Scientist: A tryptophan in a loop, beside a largely hydrophobic helical face, marks this site on the phage tail assembly chaperone-like domain-containing protein of Microvirgula aerodenitrificans.

The target is: MFYGTCDDDADTDIPGVLGVLTAEEHASAEVAEMEARDAAAARVVRMQRDALIAATDYLLMPDYPIGAEGLAAVRAYRQALRDVPLQAGFPQAIDWPMSPIITE

The starting 85-residue minibinder is: MTLREIAEEFREELRRELPPPQRPFAEAIFRVFYEQMAEKSRDGEVTPELVERVFRETYPVMSPQQRVFYRLIYRILIRRLRRRG

Computed backbone of the complex, before any changes:
Amino acid sequence: MFYGTCDDDADTDIPGVLGVLTAEEHASAEVAEMEARDAAAARVVRMQRDALIAATDYLLMPDYPIGAEGLAAVRAYRQALRDVPLQAGFPQAIDWPMSPIITE
Amino acid sequence: MTLREIAEEFREELRRELPPPQRPFAEAIFRVFYEQMAEKSRDGEVTPELVERVFRETYPVMSPQQRVFYRLIYRILIRRLRRRG
Repeated sequence: MFYGTCDDDADTDIPGVLGVLTAEEHASAEVAEMEARDAAAARVVRMQRDALIAATDYLLMPDYPIGAEGLAAVRAYRQALRDVPLQAGFPQAIDWPMSPIITE
Repeated sequence: MTLREIAEEFREELRRELPPPQRPFAEAIFRVFYEQMAEKSRDGEVTPELVERVFRETYPVMSPQQRVFYRLIYRILIRRLRRRG
């Protein structure tokens, strides 16, 4: 916290272009930073979603014996992963589906 | 250490530490960590500070199940980096 709440009034009271942002410039910078954080988080979440989907591809190979119940669980997991960006908390609070392969 | 060296060592550790069904899941979690390190590194150099930054920024969005593997990745990377320092 480097404005208004600091005891260093001489530096924070300089108006204008050099060294001190106006209230409007501070609000605009805060919005831009929040949007950048959300975009970065969204990229991480989508990257993880894609990687987790890809990690189940081997279970769908013709030679892999997963069984009907296992296949249904994998399909449900993959669909829940595809739906992650639709969650209300996306991208900051994600309810990731539990992998059916690594439980117990 | 470089990103490539770390990725190669991590795959070897996965074979020693995890049964085959868990390896693809752990590799998926590691790929996200790897890509974040690559994006934030300078010339592919991996430092303890970079590992700490990526861990802190990505860990909060992980599920408890994912965090088990994320902590394993973190320990492996930090251990390797400190052995070289």

How do they meet?

Colleague: Every structure and outcome here is a computer prediction, not a measurement. The binder's second helix lies along the target from Arg43 to Tyr58, while its third and fourth helices and their connecting loop reach target Val44, Gln48, Trp96 and Ile102.

Scientist: What does p.Glu39Tyr do to the binder?

Colleague: It ranks lower than the start. Binder Glu39, in helix 2, forms a salt bridge with target Arg43. Tyrosine lacks that negative charge, which may be why this candidate has no reliable docked arrangement.

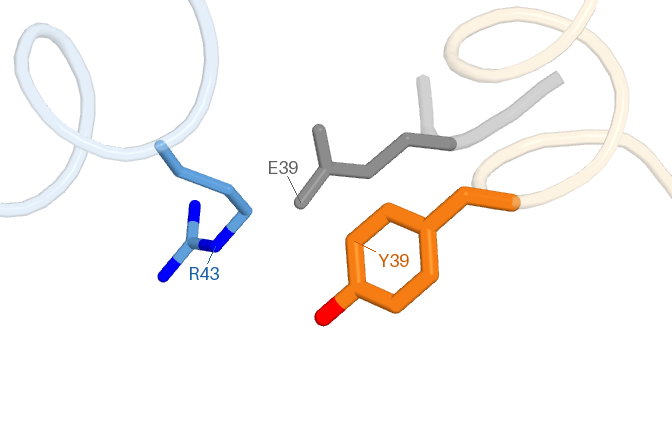
Binder p.Glu39Tyr beside target Arg43, with the old side chain gray, the new one orange and target residues blue. Throughout, dashed lines are the polar contacts of just the one model drawn; the discussion ignores those that don't recur across predictions.

Scientist: And p.Arg4Glu, p.Pro21Arg and p.Gln66Met together?

Colleague: They score below the start. In helix 4, Met66 trades glutamine's hydrogen bond to target Gln48 and contact with Trp96 for packing against Gln48 and Leu52. Binder position 4 stays off the interface and 21 at its fringe, while helix 2 loses contacts at 22, 25 and 28. No single substitution can be blamed.

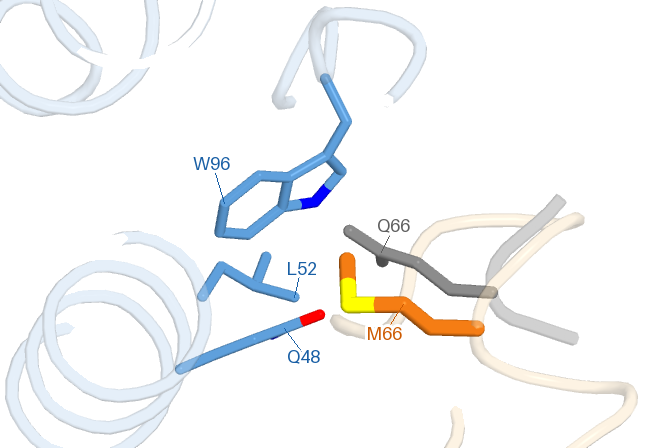
Binder p.Gln66Met with target Gln48, Leu52 and Trp96.

Scientist: What about p.Ala28Val, p.Glu39Pro and p.Ser63Ala?

Colleague: That candidate ranks far lower and cannot be placed with confidence. The original residues meet target Ala51 and Leu52, Arg43, and Trp96, respectively. Proline removes the salt-bridging charge and probably disturbs helix 2 as well.

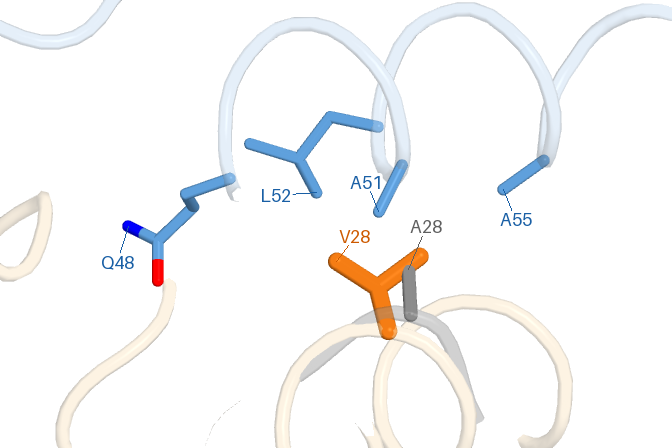
Binder p.Ala28Val, overlaid on the earlier pose, near target Ala51 and Leu52.

Scientist: How does p.Pro21Arg fare alone?

Colleague: It is predicted to be beneficial and becomes the best design so far. Early in helix 2, proline grazes target Tyr58 and Ile101, whereas arginine brushes Ile101, Ile102 and Glu104. Attraction to that glutamate is plausible, though such light contacts explain little.

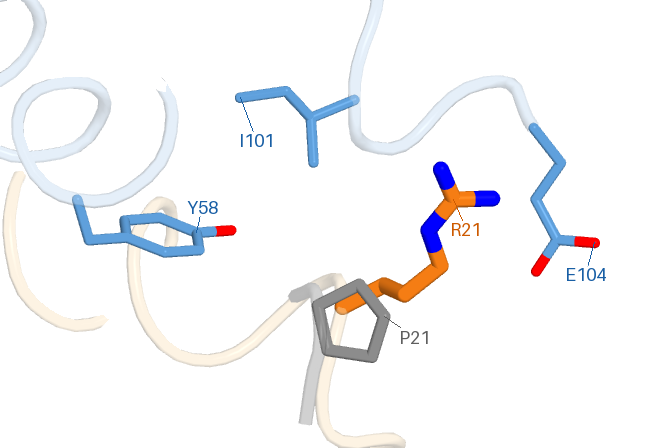
Binder p.Pro21Arg with target Tyr58, Ile101 and Glu104.

Scientist: Suppose we add p.Gln22Glu, p.Val54Ala and p.Thr58Ser?

Colleague: The result ranks lower. Binder Thr58, in helix 3, rests against target Val44, which serine hardly reaches, so the missing methyl group may matter. Binder position 22 still meets target Ile102, position 54 has no steady contact, and Gln65 loses target Met98.

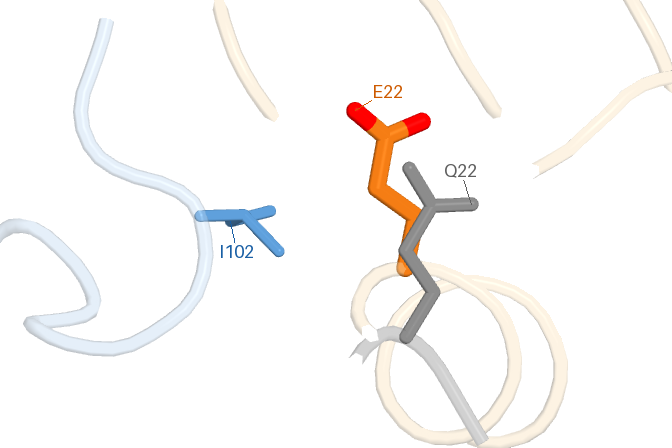
Binder p.Gln22Glu beside target Ile102.

Scientist: And p.Ser63Leu?

Colleague: It is predicted to be strongly deleterious. This loop serine sits against target Trp96, and with leucine no dependable complex emerges. The space probably suits only a small side chain.

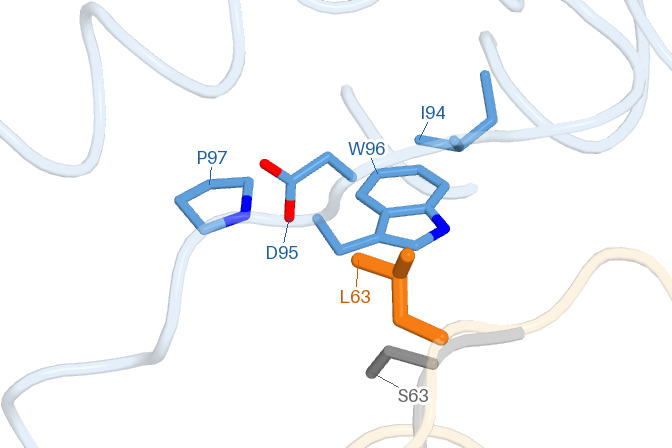
Binder p.Ser63Leu, overlaid on the earlier pose, near target Trp96 and Pro97.

Scientist: What comes of p.Ala28Glu, p.Ile29Glu and p.Phe69Ile?

Colleague: They score far below the best design so far, leaving the docking uncertain. Beforehand, binder Ala28 meets target Ala51 and Leu52, Ile29 meets target Gln48, and Phe69 meets target Ile102. Burying carboxylates against this mostly nonpolar surface is likely costly.

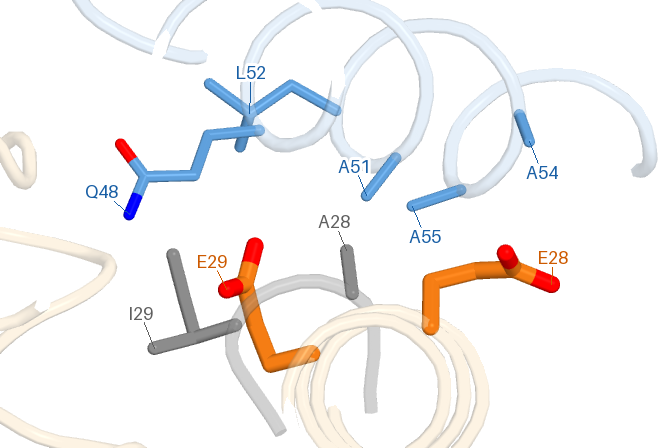
Binder p.Ala28Glu and p.Ile29Glu near target Gln48, Ala51 and Leu52.

Scientist: How about p.Ala28Leu with p.Glu39Val?

Colleague: That pair is predicted to bind far worse, with no convincing placement. Leucine may crowd target Ala51 and Leu52, where alanine fits, but valine also gives up the charge that pairs with target Arg43, so the causes are entangled.

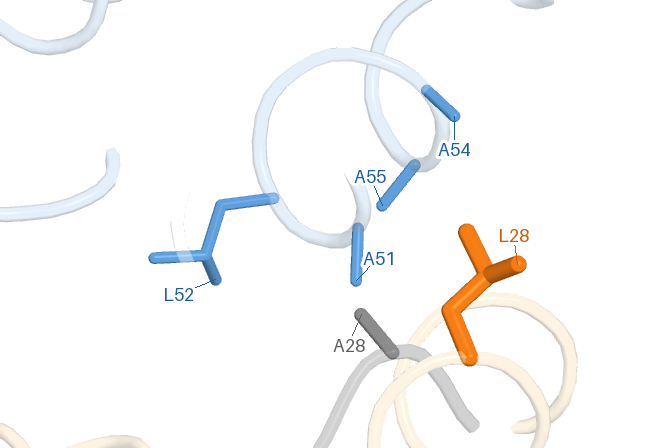
Binder p.Ala28Leu near target Ala51, Leu52 and Ala55.

Scientist: What does p.Glu35Gln do?

Colleague: It is predicted to be neutral and is not kept. Both side chains lie against target Met47 from helix 2, suggesting that this contact depends more on shape than charge.

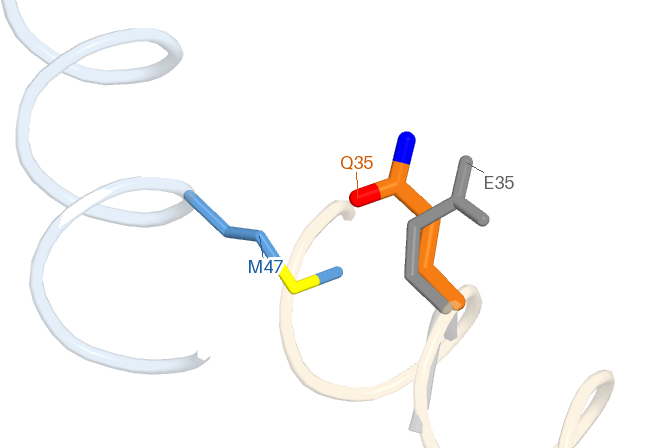
Binder p.Glu35Gln beside target Met47.

Scientist: And p.Val61Tyr?

Colleague: It ranks about level and is set aside. This helix 3 position keeps its backbone hydrogen bond to target Trp96. Tyrosine packs and hydrogen-bonds with target Gln92 but gives up Val45, while binder Thr58 loses target Val44. Gains and losses may cancel.

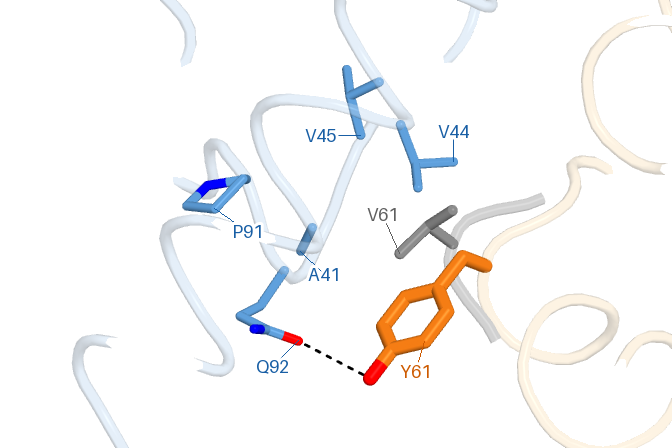
Binder p.Val61Tyr with target Val44, Val45 and Gln92.

Scientist: What if p.Val61Tyr comes with p.Gln22Glu and p.Gln36Leu?

Colleague: That candidate ranks higher, and all three carry forward. In helix 2, position 36 shifts from target Val44 to Met47, a reasonable nonpolar partner for leucine, and Glu22 retains target Ile102. Binder Tyr61 meets target Ala41 and Gln92, and binder Tyr70 gains a hydrogen bond to target Gln48. Since Tyr61 alone is neutral, its companions or the combination presumably matter.

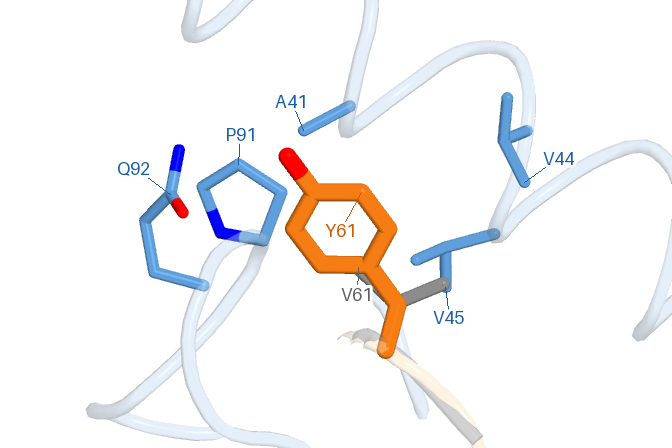
Binder p.Val61Tyr with target Ala41, Val45 and Gln92.

Scientist: Then p.Ile29Lys, p.Glu39Gly and p.Gln65Asn?

Colleague: They rank far lower, and the complex is poorly defined. Glycine cannot pair with target Arg43 and may loosen the helix. Lysine puts charge where isoleucine grazes target Gln48, and asparagine may be too short to reach target Ile102 as glutamine does.

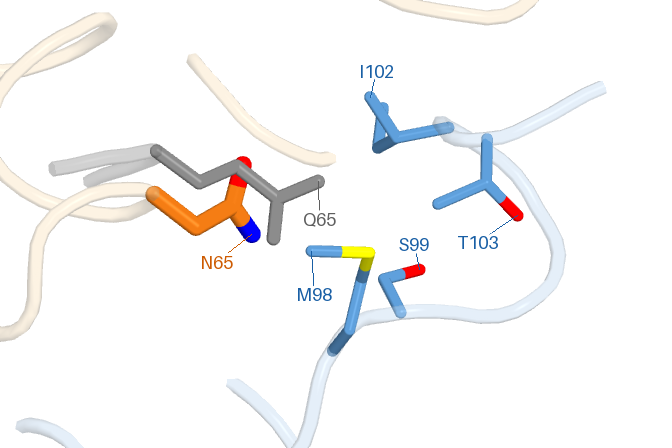
Binder p.Gln65Asn, overlaid on the earlier pose, near target Met98, Ser99 and Ile102.

Scientist: What about p.Ala28Val, p.Ile29Ala and p.Met62Asn?

Colleague: Predicted binding is far worse. Binder Val28 still meets target Ala51 and Leu52, but Ala29 makes no steady contact, and loop residue Asn62 only skims target Gln48 and Trp96, whereas methionine packs against Gln48. Binder Glu22 and Phe25 lose contacts too, suggesting a generally looser fit.

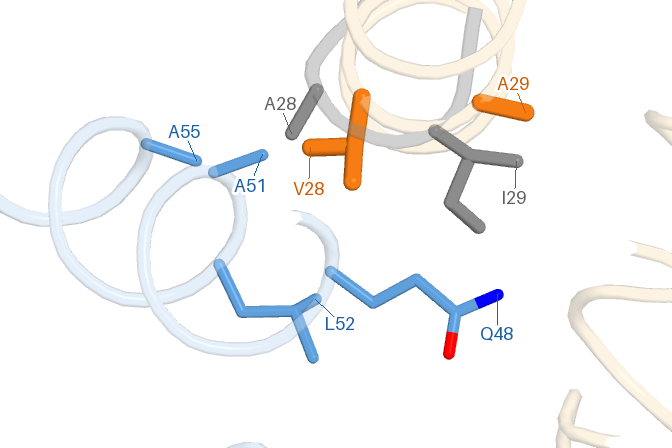
Binder p.Ala28Val and p.Ile29Ala near target Gln48, Ala51 and Leu52.

Scientist: And p.Glu35Gln paired with p.Ile73Val?

Colleague: This candidate scores above the best design so far and replaces it. Binder Gln35 still meets target Met47, and position 73, in helix 4, has no steady target contact either way. Binder Met62 gains target Trp96, perhaps through subtle repacking, but the contacts offer no clear cause.

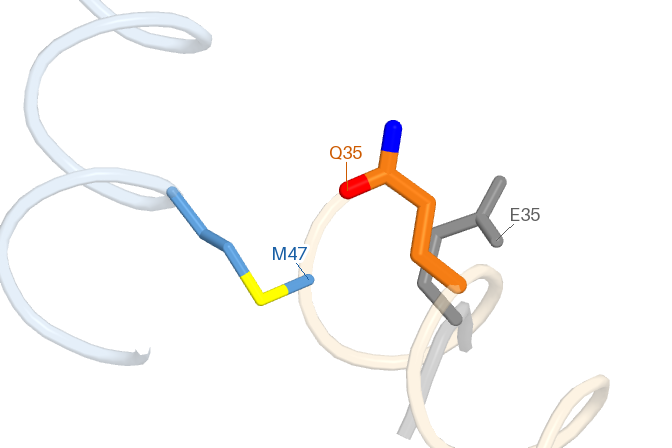
Binder p.Glu35Gln with target Met47.

Scientist: How do p.Ala28Pro, p.Leu36Gln and p.Tyr61Ile fare?

Colleague: They are predicted to be highly deleterious, with no trustworthy pose. Proline probably distorts helix 2 where it faces target Ala51 and Leu52. The other substitutions remove the leucine against target Met47 and the ring against target Ala41 and Gln92.

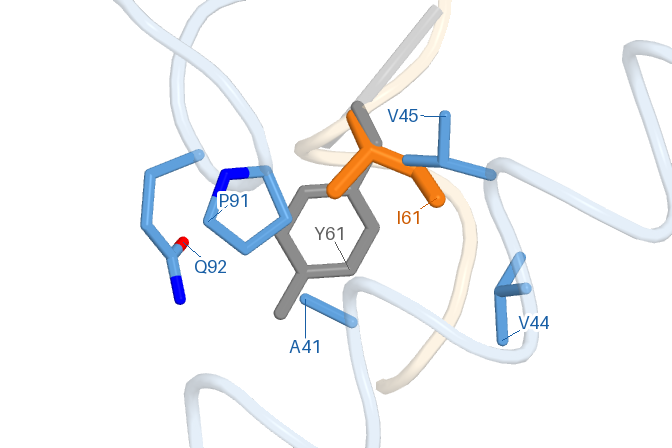
Binder p.Tyr61Ile near target Ala41, Val45 and Gln92.

Scientist: What of p.Pro24Met, p.Arg31Met and p.Glu39Ser?

Colleague: That set ranks far lower, and its position on the target is unclear. All three originals contact the target from helix 2: proline at Tyr58, arginine at Ala51 and glutamate at Arg43. Losing the salt bridge is again a suspect.

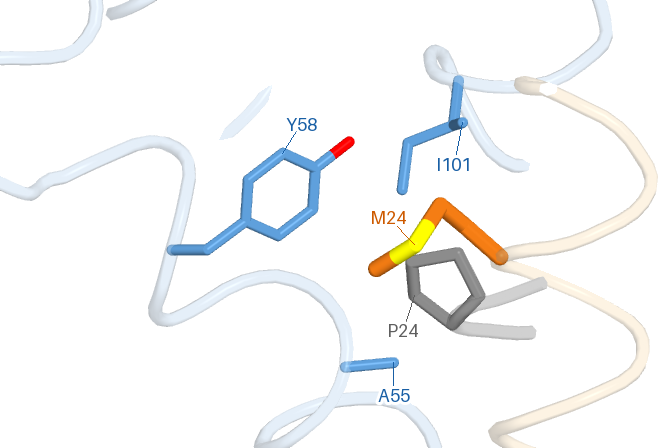
Binder p.Pro24Met near target Ala55, Tyr58 and Ile101.

Scientist: And p.Ile29Leu, p.Gln66Met and p.Val68Arg?

Colleague: They are predicted to bind better and are kept. Binder Met66 gives up a hydrogen bond to target Trp96 but spans Gln48, Leu52 and Trp96, which suits a flexible, nonpolar chain. Binder Leu29 only grazes target Leu52, as Arg68 does target Ile102. Binder Thr58 gains a backbone hydrogen bond to target Gln48 as Tyr70 loses its own bond there; Tyr61 gains target Val44 and Val45, and Met62 loses target Trp96. Met66 also appears in a lower-ranking candidate, so context seems to matter.

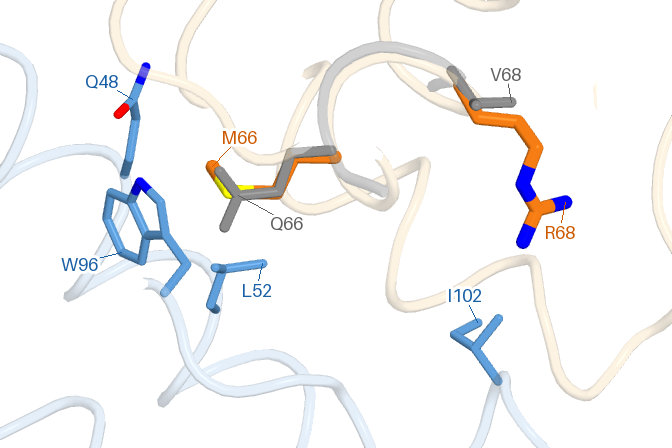
Binder p.Gln66Met and p.Val68Arg with target Gln48, Leu52, Trp96 and Ile102.

Scientist: What does p.Leu29Gln do?

Colleague: It ranks lower. Glutamine exchanges a light touch on target Leu52 for a hydrogen bond to Gln48. Despite some gains elsewhere, binder Phe25 loses target Leu52 and Ser99, and binder Arg21 loses target Ile101. The new bond may not repay the disturbed packing.

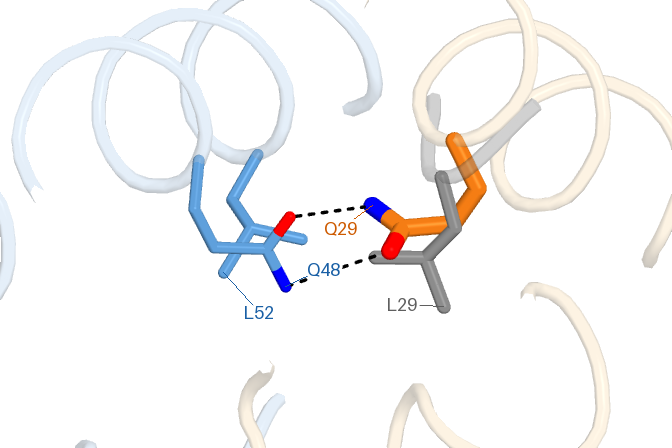
Binder p.Leu29Gln with target Gln48 and Leu52.

Scientist: Which design is best overall?

Colleague: The one carrying p.Pro21Arg, p.Gln22Glu, p.Ile29Leu, p.Glu35Gln, p.Gln36Leu, p.Val61Tyr, p.Gln66Met, p.Val68Arg and p.Ile73Val. It ranks far above the start, with a confidently predicted interface.

Its sequence is: MTLREIAEEFREELRRELPPRERPFAEALFRVFYQLMAEKSRDGEVTPELVERVFRETYPYMSPQMRRFYRLVYRILIRRLRRRG

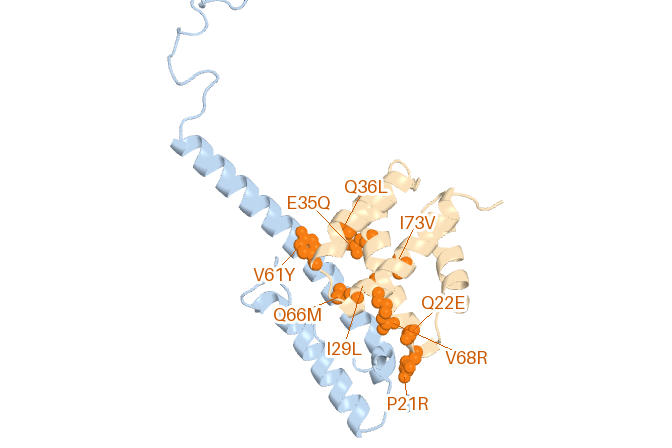
The final complex, with the target pale blue, the binder pale orange and side chains that differ from the start as orange spheres.

Scientist: So what does this target want from a binder?

Colleague: The predictions favor a mostly nonpolar helix 2 face: Pro24 against target Tyr58, Phe25 against Leu52 and Ile102, a small Ala28 against Ala51 and Leu52, and Val32 and Leu36 against Met47. At its ends, they favor Arg21 and a negative Glu39 paired with target Arg43. Around target Trp96, they favor a small Ser63 and, in combination with other substitutions, the larger Tyr61 and Met66. Binder Thr58, Met62, Gln65 and Phe69 complete the packing.

They disfavor losing the charge at binder position 39, adding bulk at 63 and placing a polar side chain at 29, even one that gains a hydrogen bond. Larger residues at 28 and new prolines within helix 2 also look unfavorable, though that evidence comes only from combined substitutions.